# Design review of an antibody Fv against AbbA

A glutamate near the end of a helix lay in the middle of the modelled site on AbbA, an antirepressor from Bacillaceae. Beyond it, a lysine-bearing loop led into another helix carrying several acidic residues. All structures and binding effects described here were computed, not measured.

Target sequence: MEKTKNDLLLSETEKDLLLEVLISQNYVKELVSCEITDIECGVKKTEEARIKKLNDLFDRIVDAGL

Starting design: VH: QVQLVQSGAEVKKPGASVKVSCKASGYIITYYITNWMRQAPGQGLEWMGWIHKSLGKITYADKFQGRVTFTLDTSISTAYMELSRLRSDDTAVYYCARIDSKEGAFAYWGQGTLVTVSS VL: DVVMTQSPLSLPVTLGQPASISCRSSQSLLNSDGVNLLHWYLQKPGQSPQLLIYLASNRASGVPDRFSGSGSGTDFTLKISRVEAEDVGVYYCMQNIQEPVTFGQGTKLEIK

Predicted structure:
């Protein structure tokens, strides 16, 4: 886990809680969509493999009704 | 290899519509933004907007809002740009293009499609 | 809209001599990570634009090392250390820090 000025290490329980909150607030789809859009507009850069993983994740989120 | 191949040149009259195709190979077209640009003869490049099919997102530059439509046929890996109510100043070479995710810049361009609008 | 201004618009150069093209933006092109979202393209006669320099200073794949980019914020430069016949065409700078994506007017490089 790479740290910046917001140096927070999450336990497995805290990661699960954060994910539950994001799902319950219906933010997961939009957050992943925005990440993809930022990359594809050139605002953020990433490796080719990561963009494919993000799109696969987005499809799974949609399929799950989230 | 990423490749974008566009449809052939078109001649149109004012008031008509034109639909330019852009066939993508070497990648999953629905996973990437397809951008559209145009270049009037002897002029610079003008961005028209983009489509991302999987995300269901489309952006049209304000200048073209209401006249341009971007669509995509996933079964043949082809994006389309349709421009309606054509005017003589719509005469241009139209390009599709895609950003490379590491460079953040248009690394992949179609060969261009000349659309000529004349009476 | 971010206005991109290139100079010169016409650049006749003797083979083997250096060339320099300026691009200025109406707003800073630095994003929150300190990266300049400024790119250079060459459009050779009768061809589509091709990427030369991305993120102000990085050469795209296959671009000869005689091409270099520099600058930050609002003021950017493309340099060609020794112009060759194959360098003829129109050079464009482009920003994508915000929509609409905008290009400079172009600089036509010719061999005199």
């Amino acid at each position: 886990m790479e740290k910046t000025k917001n140096d927070l290490l999450l336990s497995e329980t805290e990661k699960d809680l954060l994910l539950e909150v994001l799902i319950s607030q219906n933010y997961v789809k939009e957050l992943v969509s925005c990440e993809i859009t930022d990359i594809e507009c050139g605002v953020k850069k990433t490796e080719e493999a990561r963009i494919k993983k993000l799109n696969d994740l987005f499809d799974r989120i949609v399929d799950a009704g989230l | 290899q990423v490749q974008l191949v566009q449809s052939g040149a078109e001649v149109k009259k004012p008031g008509a519509s034109v639909k330019v195709s852009c066939k993508a190979s070497g990648y999953i077209i629905t996973y990437y933004i397809t951008n559209w640009m145009r270049q009037a003869p002897g002029q610079g490049l003008e961005w028209m907007g983009w489509i991302h099919k999987s995300l269901g997102k489309i952006t049209y530059a304000d200048k073209f809002q209401g006249r341009v439509t971007f669509t995509l046929d996933t079964s043949i890996s082809t994006a389309y740009m349709e421009l309606s109510r054509l005017r003589s100043d719509d005469t241009a070479v139209y390009y599709c293009a895609r950003i490379d995710s590491k460079e953040g810049a248009f690394a992949y361009w179609g060969q261009g499609t000349l659309v000529t609008v004349s009476s | 809209d971010v206005v991109m201004t290139q100079s010169p618009l016409s650049l006749p150069v003797t083979l083997g001599q250096p060339a320099s093209i300026s691009c200025r933006s109406s707003q800073s092109l630095l994003n929150s990570d300190g990266v300049n979202l400024l790119h250079w393209y060459l459009q050779k006669p009768g061809q589509s634009p091709q990427l030369l320099i991305y993120l102000a200073s990085n050469r795209a794949s296959g671009v000869p090392d005689r091409f270099s980019g520099s600058g930050s914020g609002t003021d950017f430069t493309l340099k060609i250390s020794r112009v060759e016949a194959e360098d003829v065409g129109v050079y464009y700078c482009m920003q994508n820090i915000q929509e609409p994506v905008t290009f400079g007017q172009g600089t036509k490089l010719e061999i005199k």

HC and LC mark the binder's heavy and light chains, and unprefixed residues belong to AbbA. Numbering is sequential along each chain. Each candidate was compared with the template, the best design at that point.

1. The variant with HC Tyr32Phe and HC Arg98Tyr was predicted to bind AbbA far worse. HC Tyr32 had rested against Glu40, Glu48 and Ile51 and hydrogen-bonded to Glu48, which HC Arg98 only grazed. The candidate had no reliable pose, so its contacts were unknown, and neither swap could be blamed alone.

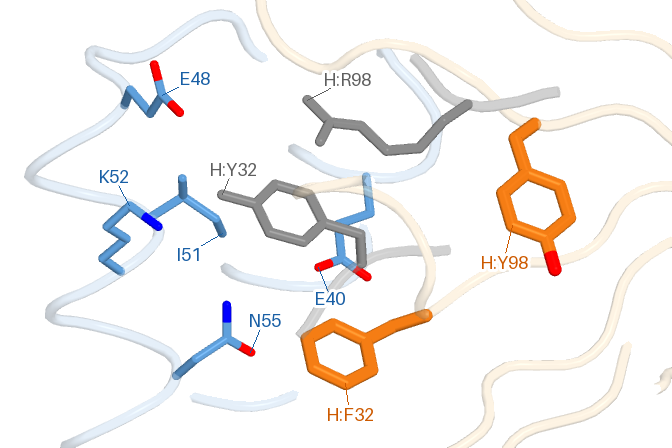
HC Tyr32Phe and HC Arg98Tyr are shown near Glu40, Glu48 and Ile51, with old side chains gray, new ones orange and target residues blue. The close-ups each come from a single predicted structure, whose polar contacts are dashed; the description keeps to bonds found in a majority of the models.

2. HC Ile99Gly with HC Lys102Ser appeared to impair modelled binding severely. HC Ile99 had covered Cys41 and Gly42, while HC Lys102 lay against Glu47 and paired backbones with Thr46. No dependable complex emerged. Lost packing and a looser CDR-H3 were plausible causes, though the swaps were not tested separately.

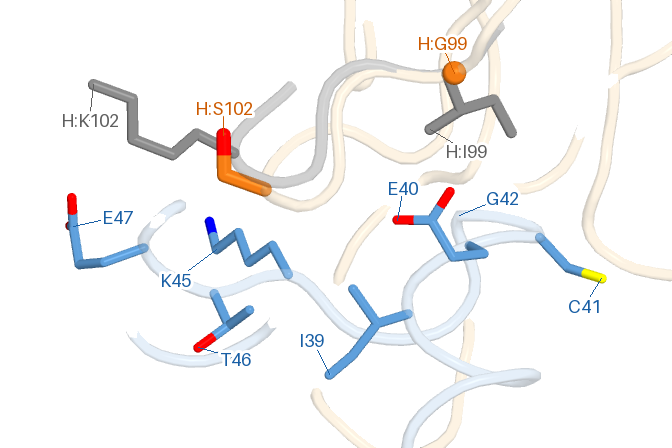
HC Ile99Gly and HC Lys102Ser are overlaid on the template's pose near Cys41, Gly42, Thr46 and Glu47.

3. In predicted binding, HC Leu55Lys made the candidate far inferior to the template. The CDR-H2 leucine had nestled among Ser33, Ile36 and Phe58. The variant could not be placed with confidence, but this largely nonpolar patch was presumably a poor home for a charged amine.

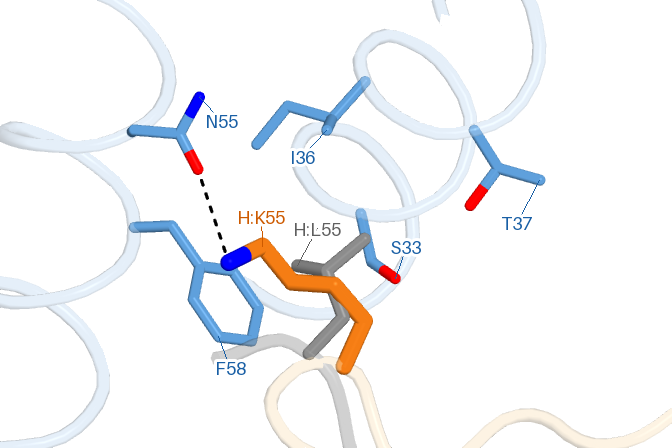
HC Leu55Lys is shown beside Ser33, Ile36 and Phe58.

4. Under LC Asn96Tyr, computed affinity moved downward. The CDR-L3 asparagine had hydrogen-bonded to the backbone of Cys41. Although the new pose was uncertain, a bulky ring probably could not reproduce the geometry of that short amide.

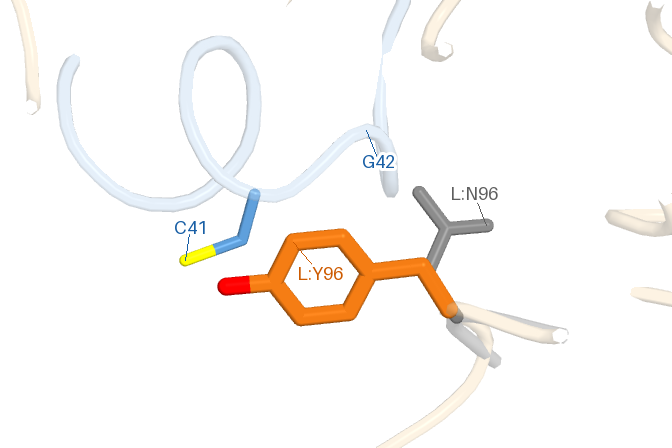
LC Asn96Tyr is shown near Cys41 and Gly42.

5. The variant carrying HC Tyr31Gly and HC Leu55Phe was expected to bind far worse. HC Tyr31 had leaned on Asn55 and Asp56 and hydrogen-bonded to Asp56 and Asp59, with its backbone also bonding to Asn55. No trustworthy pose resulted. Glycine offered that helix no side chain, and phenylalanine may have crowded the patch around Ile36 and Phe58, so either swap could have contributed.

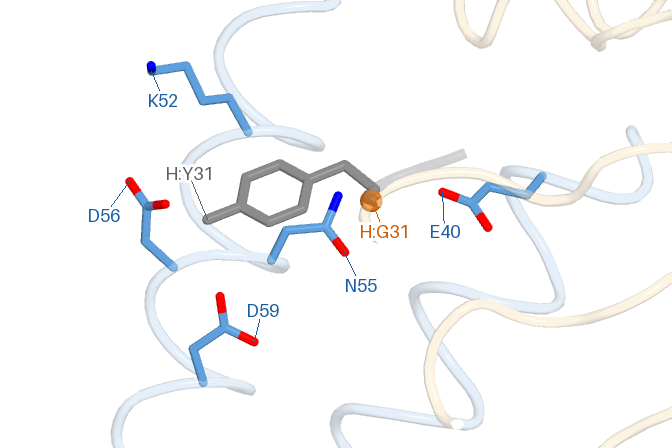
HC Tyr31Gly is shown facing Asn55, Asp56 and Asp59.

6. HC Arg98Ala appeared to weaken predicted binding sharply. The arginine had merely brushed Glu48, and the variant had no clear pose, so contacts did not explain the loss. From the base of CDR-H3, the arginine may have supported the loop's shape or offset nearby negative charge.

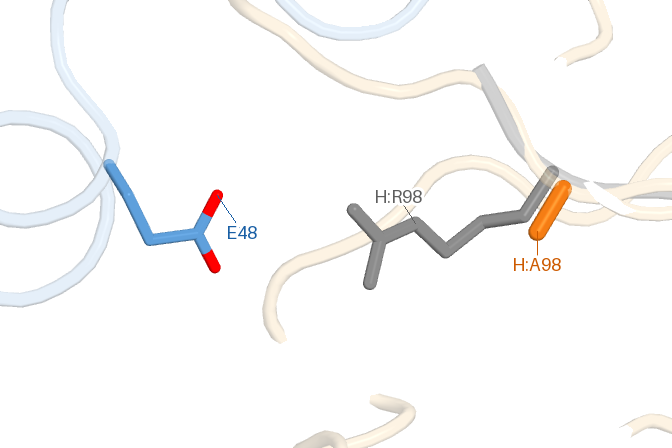
HC Arg98Ala is overlaid on the template's pose near Glu48.

7. HC Trp50Leu left the candidate inferior to the template in modelled binding. The CDR-H2 tryptophan had lain across Thr37 and Cys41. The new contacts could not be established, but leucine likely covered less of that helical surface than the broad indole.

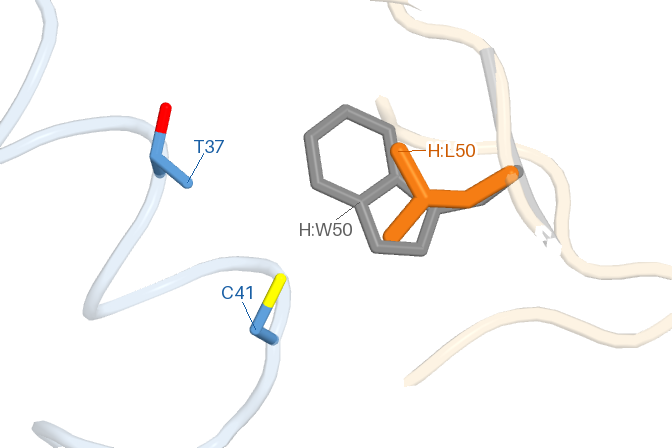
HC Trp50Leu is shown with Thr37 and Cys41.

8. Under HC Ser54Leu and HC Gly104His, computed affinity hardly moved. Both original residues had made only glancing contact. HC Leu54 now rested on Asn55 and Phe58, while HC His104 met Gly42, Lys44 and Lys45 and hydrogen-bonded to the Gly42 backbone. HC Asp100 also lost its close approach to the like-charged Glu48. However, HC Tyr31 lost its bond to Asp59 and HC Ile99 its contact with Cys41, perhaps cancelling the gains. The starting design remained the template.

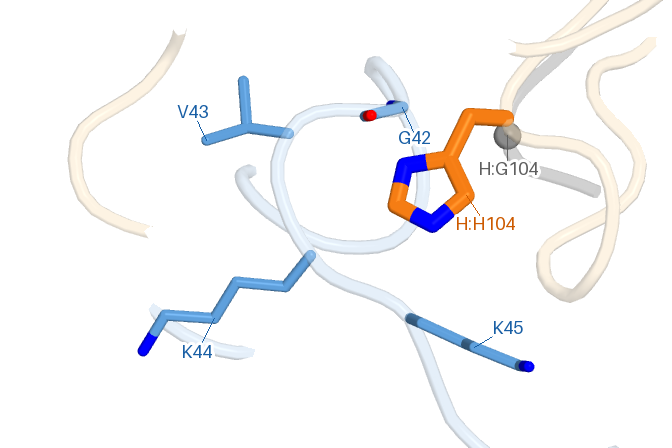
HC Gly104His is shown beside Gly42, Lys44 and Lys45.

9. The variant with HC Ser54Asn and LC Val35Asp was predicted to bind better. Where serine had only skimmed the helix, HC Asn54 hydrogen-bonded to Asn55 and Asp59. In CDR-L1, a valine with no lasting contact gave way to an aspartate that formed a salt bridge with Lys45. Both plausibly suited their polar partners, though their shares were not separated. This candidate became the template.

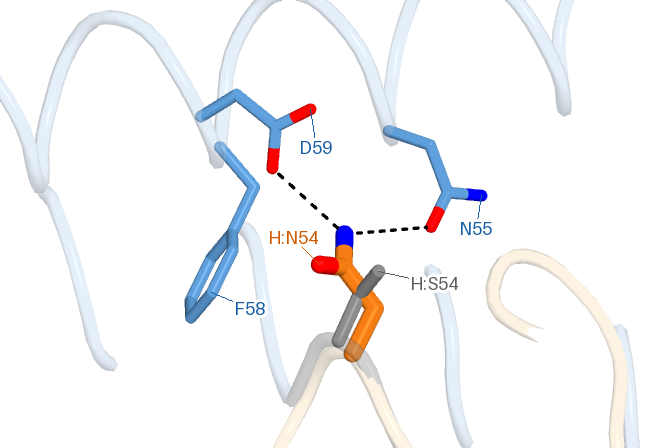
HC Ser54Asn is shown near Asn55, Phe58 and Asp59.

10. HC Lys57Ala with HC Lys102Ile appeared to impair computed binding. HC Lys57 had hydrogen-bonded to Ser33 and Thr37, whereas alanine made no persistent contact. HC Lys102 had paired backbones with Thr46 and, in this template, formed a salt bridge with Glu47, but isoleucine only grazed Lys45 and Thr46. Either loss of polar contact could have mattered.

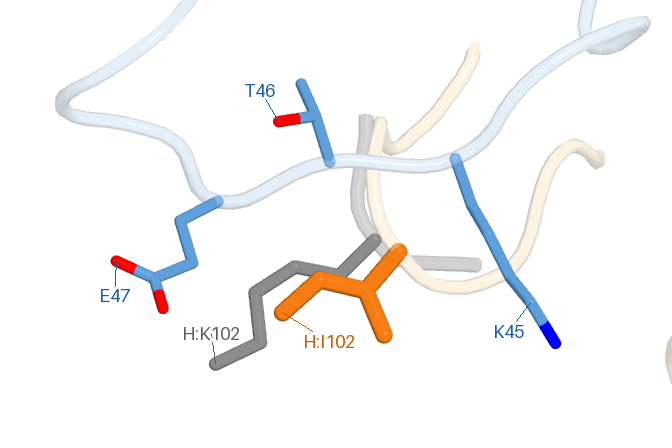
HC Lys102Ile is shown alongside Lys45, Thr46 and Glu47.

11. In predicted binding, HC Lys57Asn made the candidate inferior to the template. The hydrogen bonds to Ser33 and Thr37 dwindled to faint contact. Asparagine was polar but apparently too short, suggesting that this CDR-H2 position needed lysine's reach.

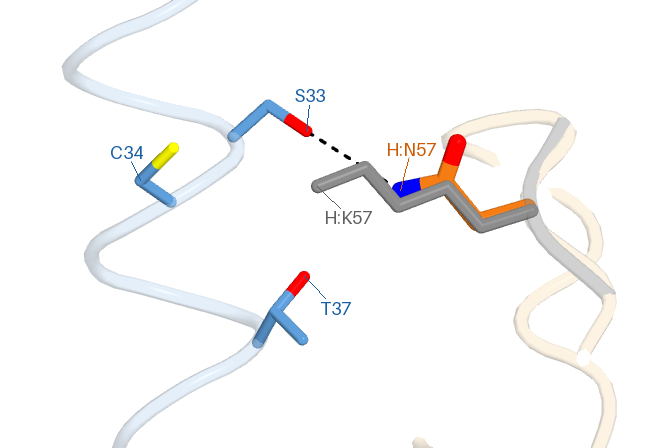
HC Lys57Asn is shown near Ser33 and Thr37.

12. Under HC Ile33Leu, modelled affinity fell. The CDR-H1 leucine still touched Glu40 and added Cys41, but the position's backbone hydrogen bond to Glu40 disappeared. HC Ser101 traded a bond to Thr46 for one to Glu40, and LC Leu55 met Lys45, while the bonds from HC Tyr31 to Asp59 and HC Lys57 to Thr37 were lost. A change in branching seemed enough to shift the wider interface.

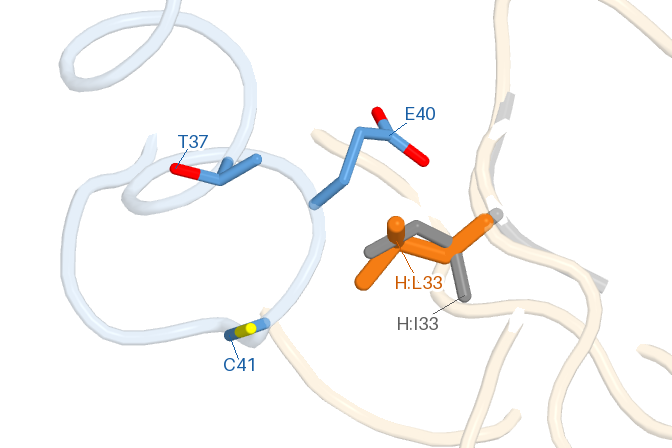
HC Ile33Leu is shown with Thr37, Glu40 and Cys41.

13. The variant combining HC Leu55Phe and HC Arg98His was expected to bind far worse. It replaced both the leucine seated against Ser33, Ile36 and Phe58 and the arginine near Glu48, and yielded no credible pose. The result fitted the earlier sensitivity of both positions without isolating either swap.

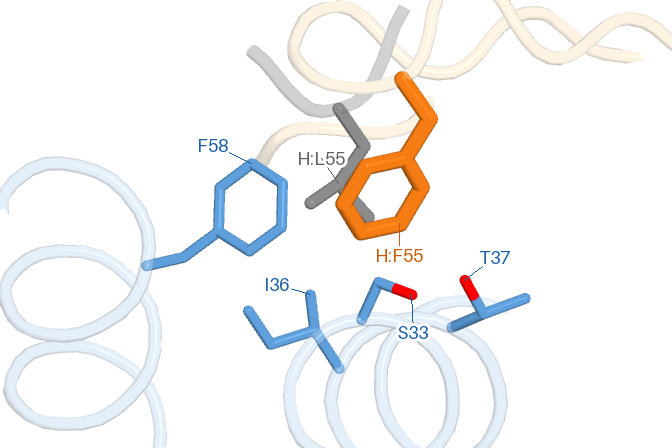
HC Leu55Phe is shown among Ser33, Ile36 and Phe58.

14. HC Tyr31Lys with HC Tyr32His appeared to improve predicted binding. HC Lys31 stayed against Asn55 and replaced tyrosine's hydrogen bonds with a salt bridge to Asp59. HC His32 gave up Glu48 and Ile51 but kept touching Glu40 and now hydrogen-bonded to it. Elsewhere, LC Leu37 met Val43 and LC Leu55 met Lys45, while HC His52 left Ile36 and HC Asn54 lost its bond to Asn55. Together, a cation and a compact hydrogen-bond donor probably suited this acidic surface better. Both swaps entered the template.

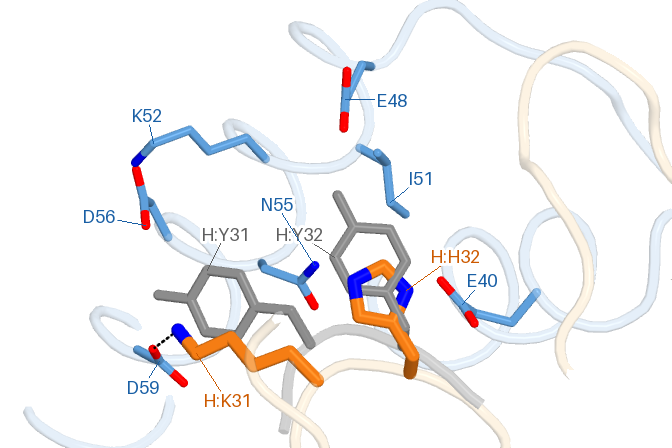
HC Tyr31Lys and HC Tyr32His are shown near Glu40, Glu48, Asn55 and Asp59.

15. LC Asn31Tyr made the candidate superior to the template in computed binding. The CDR-L1 asparagine had hydrogen-bonded to the Val43 backbone, whereas tyrosine lay against that residue, and nearby LC Asp33 gained a salt bridge with Lys45. Nonpolar contact and the added charge pair presumably outweighed the lost bond. The swap was kept.

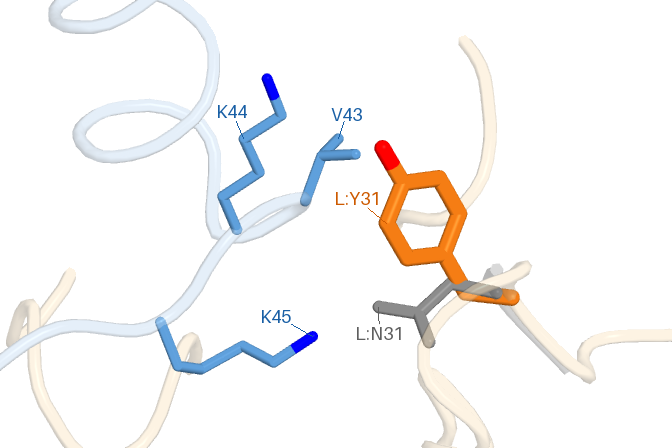
LC Asn31Tyr is shown beside Val43, Lys44 and Lys45.

Candidate 15 was the best overall and was predicted to bind far better than the start, with a confidently modelled interface. It carried HC Tyr31Lys, HC Tyr32His, HC Ser54Asn, LC Asn31Tyr and LC Val35Asp.

Final design: VH: QVQLVQSGAEVKKPGASVKVSCKASGYIITKHITNWMRQAPGQGLEWMGWIHKNLGKITYADKFQGRVTFTLDTSISTAYMELSRLRSDDTAVYYCARIDSKEGAFAYWGQGTLVTVSS VL: DVVMTQSPLSLPVTLGQPASISCRSSQSLLYSDGDNLLHWYLQKPGQSPQLLIYLASNRASGVPDRFSGSGSGTDFTLKISRVEAEDVGVYYCMQNIQEPVTFGQGTKLEIK

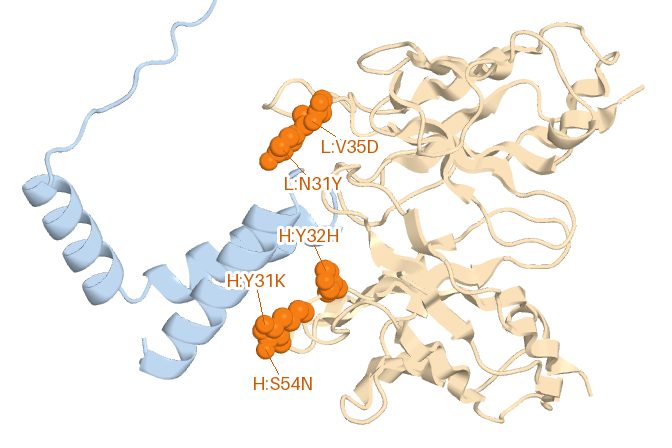
The final complex is shown with AbbA pale blue, the binder pale orange and side chains that differ from the start as orange spheres.

Against this site, the predictions favored close packing surrounded by complementary charges and hydrogen bonds. The packing came from a β-branched HC Ile33 on Glu40, a broad HC Trp50 over Thr37 and Cys41, an aliphatic HC Leu55 against Ile36 and Phe58, and HC Ile99 by Cys41. The helices were best matched by donors and cations: HC Lys31 and HC Asn54 toward Asp59, HC His32 toward Glu40, a long HC Lys57 toward Ser33 and Thr37, and a short LC Asn96 toward the Cys41 backbone. Along the target loop, the models preferred an aromatic LC Tyr31 on Val43 and acidic LC Asp33 and LC Asp35 around Lys45, with HC Ser101 and HC Lys102 pairing backbones with Thr46. Several of these preferences rested only on paired swaps.

The predictions argued against putting a positive charge at HC position 55, shortening HC Trp50 or HC Lys57, enlarging LC Asn96, or changing the branching of HC Ile33. They also favored keeping HC Arg98, despite how little of the target it touched.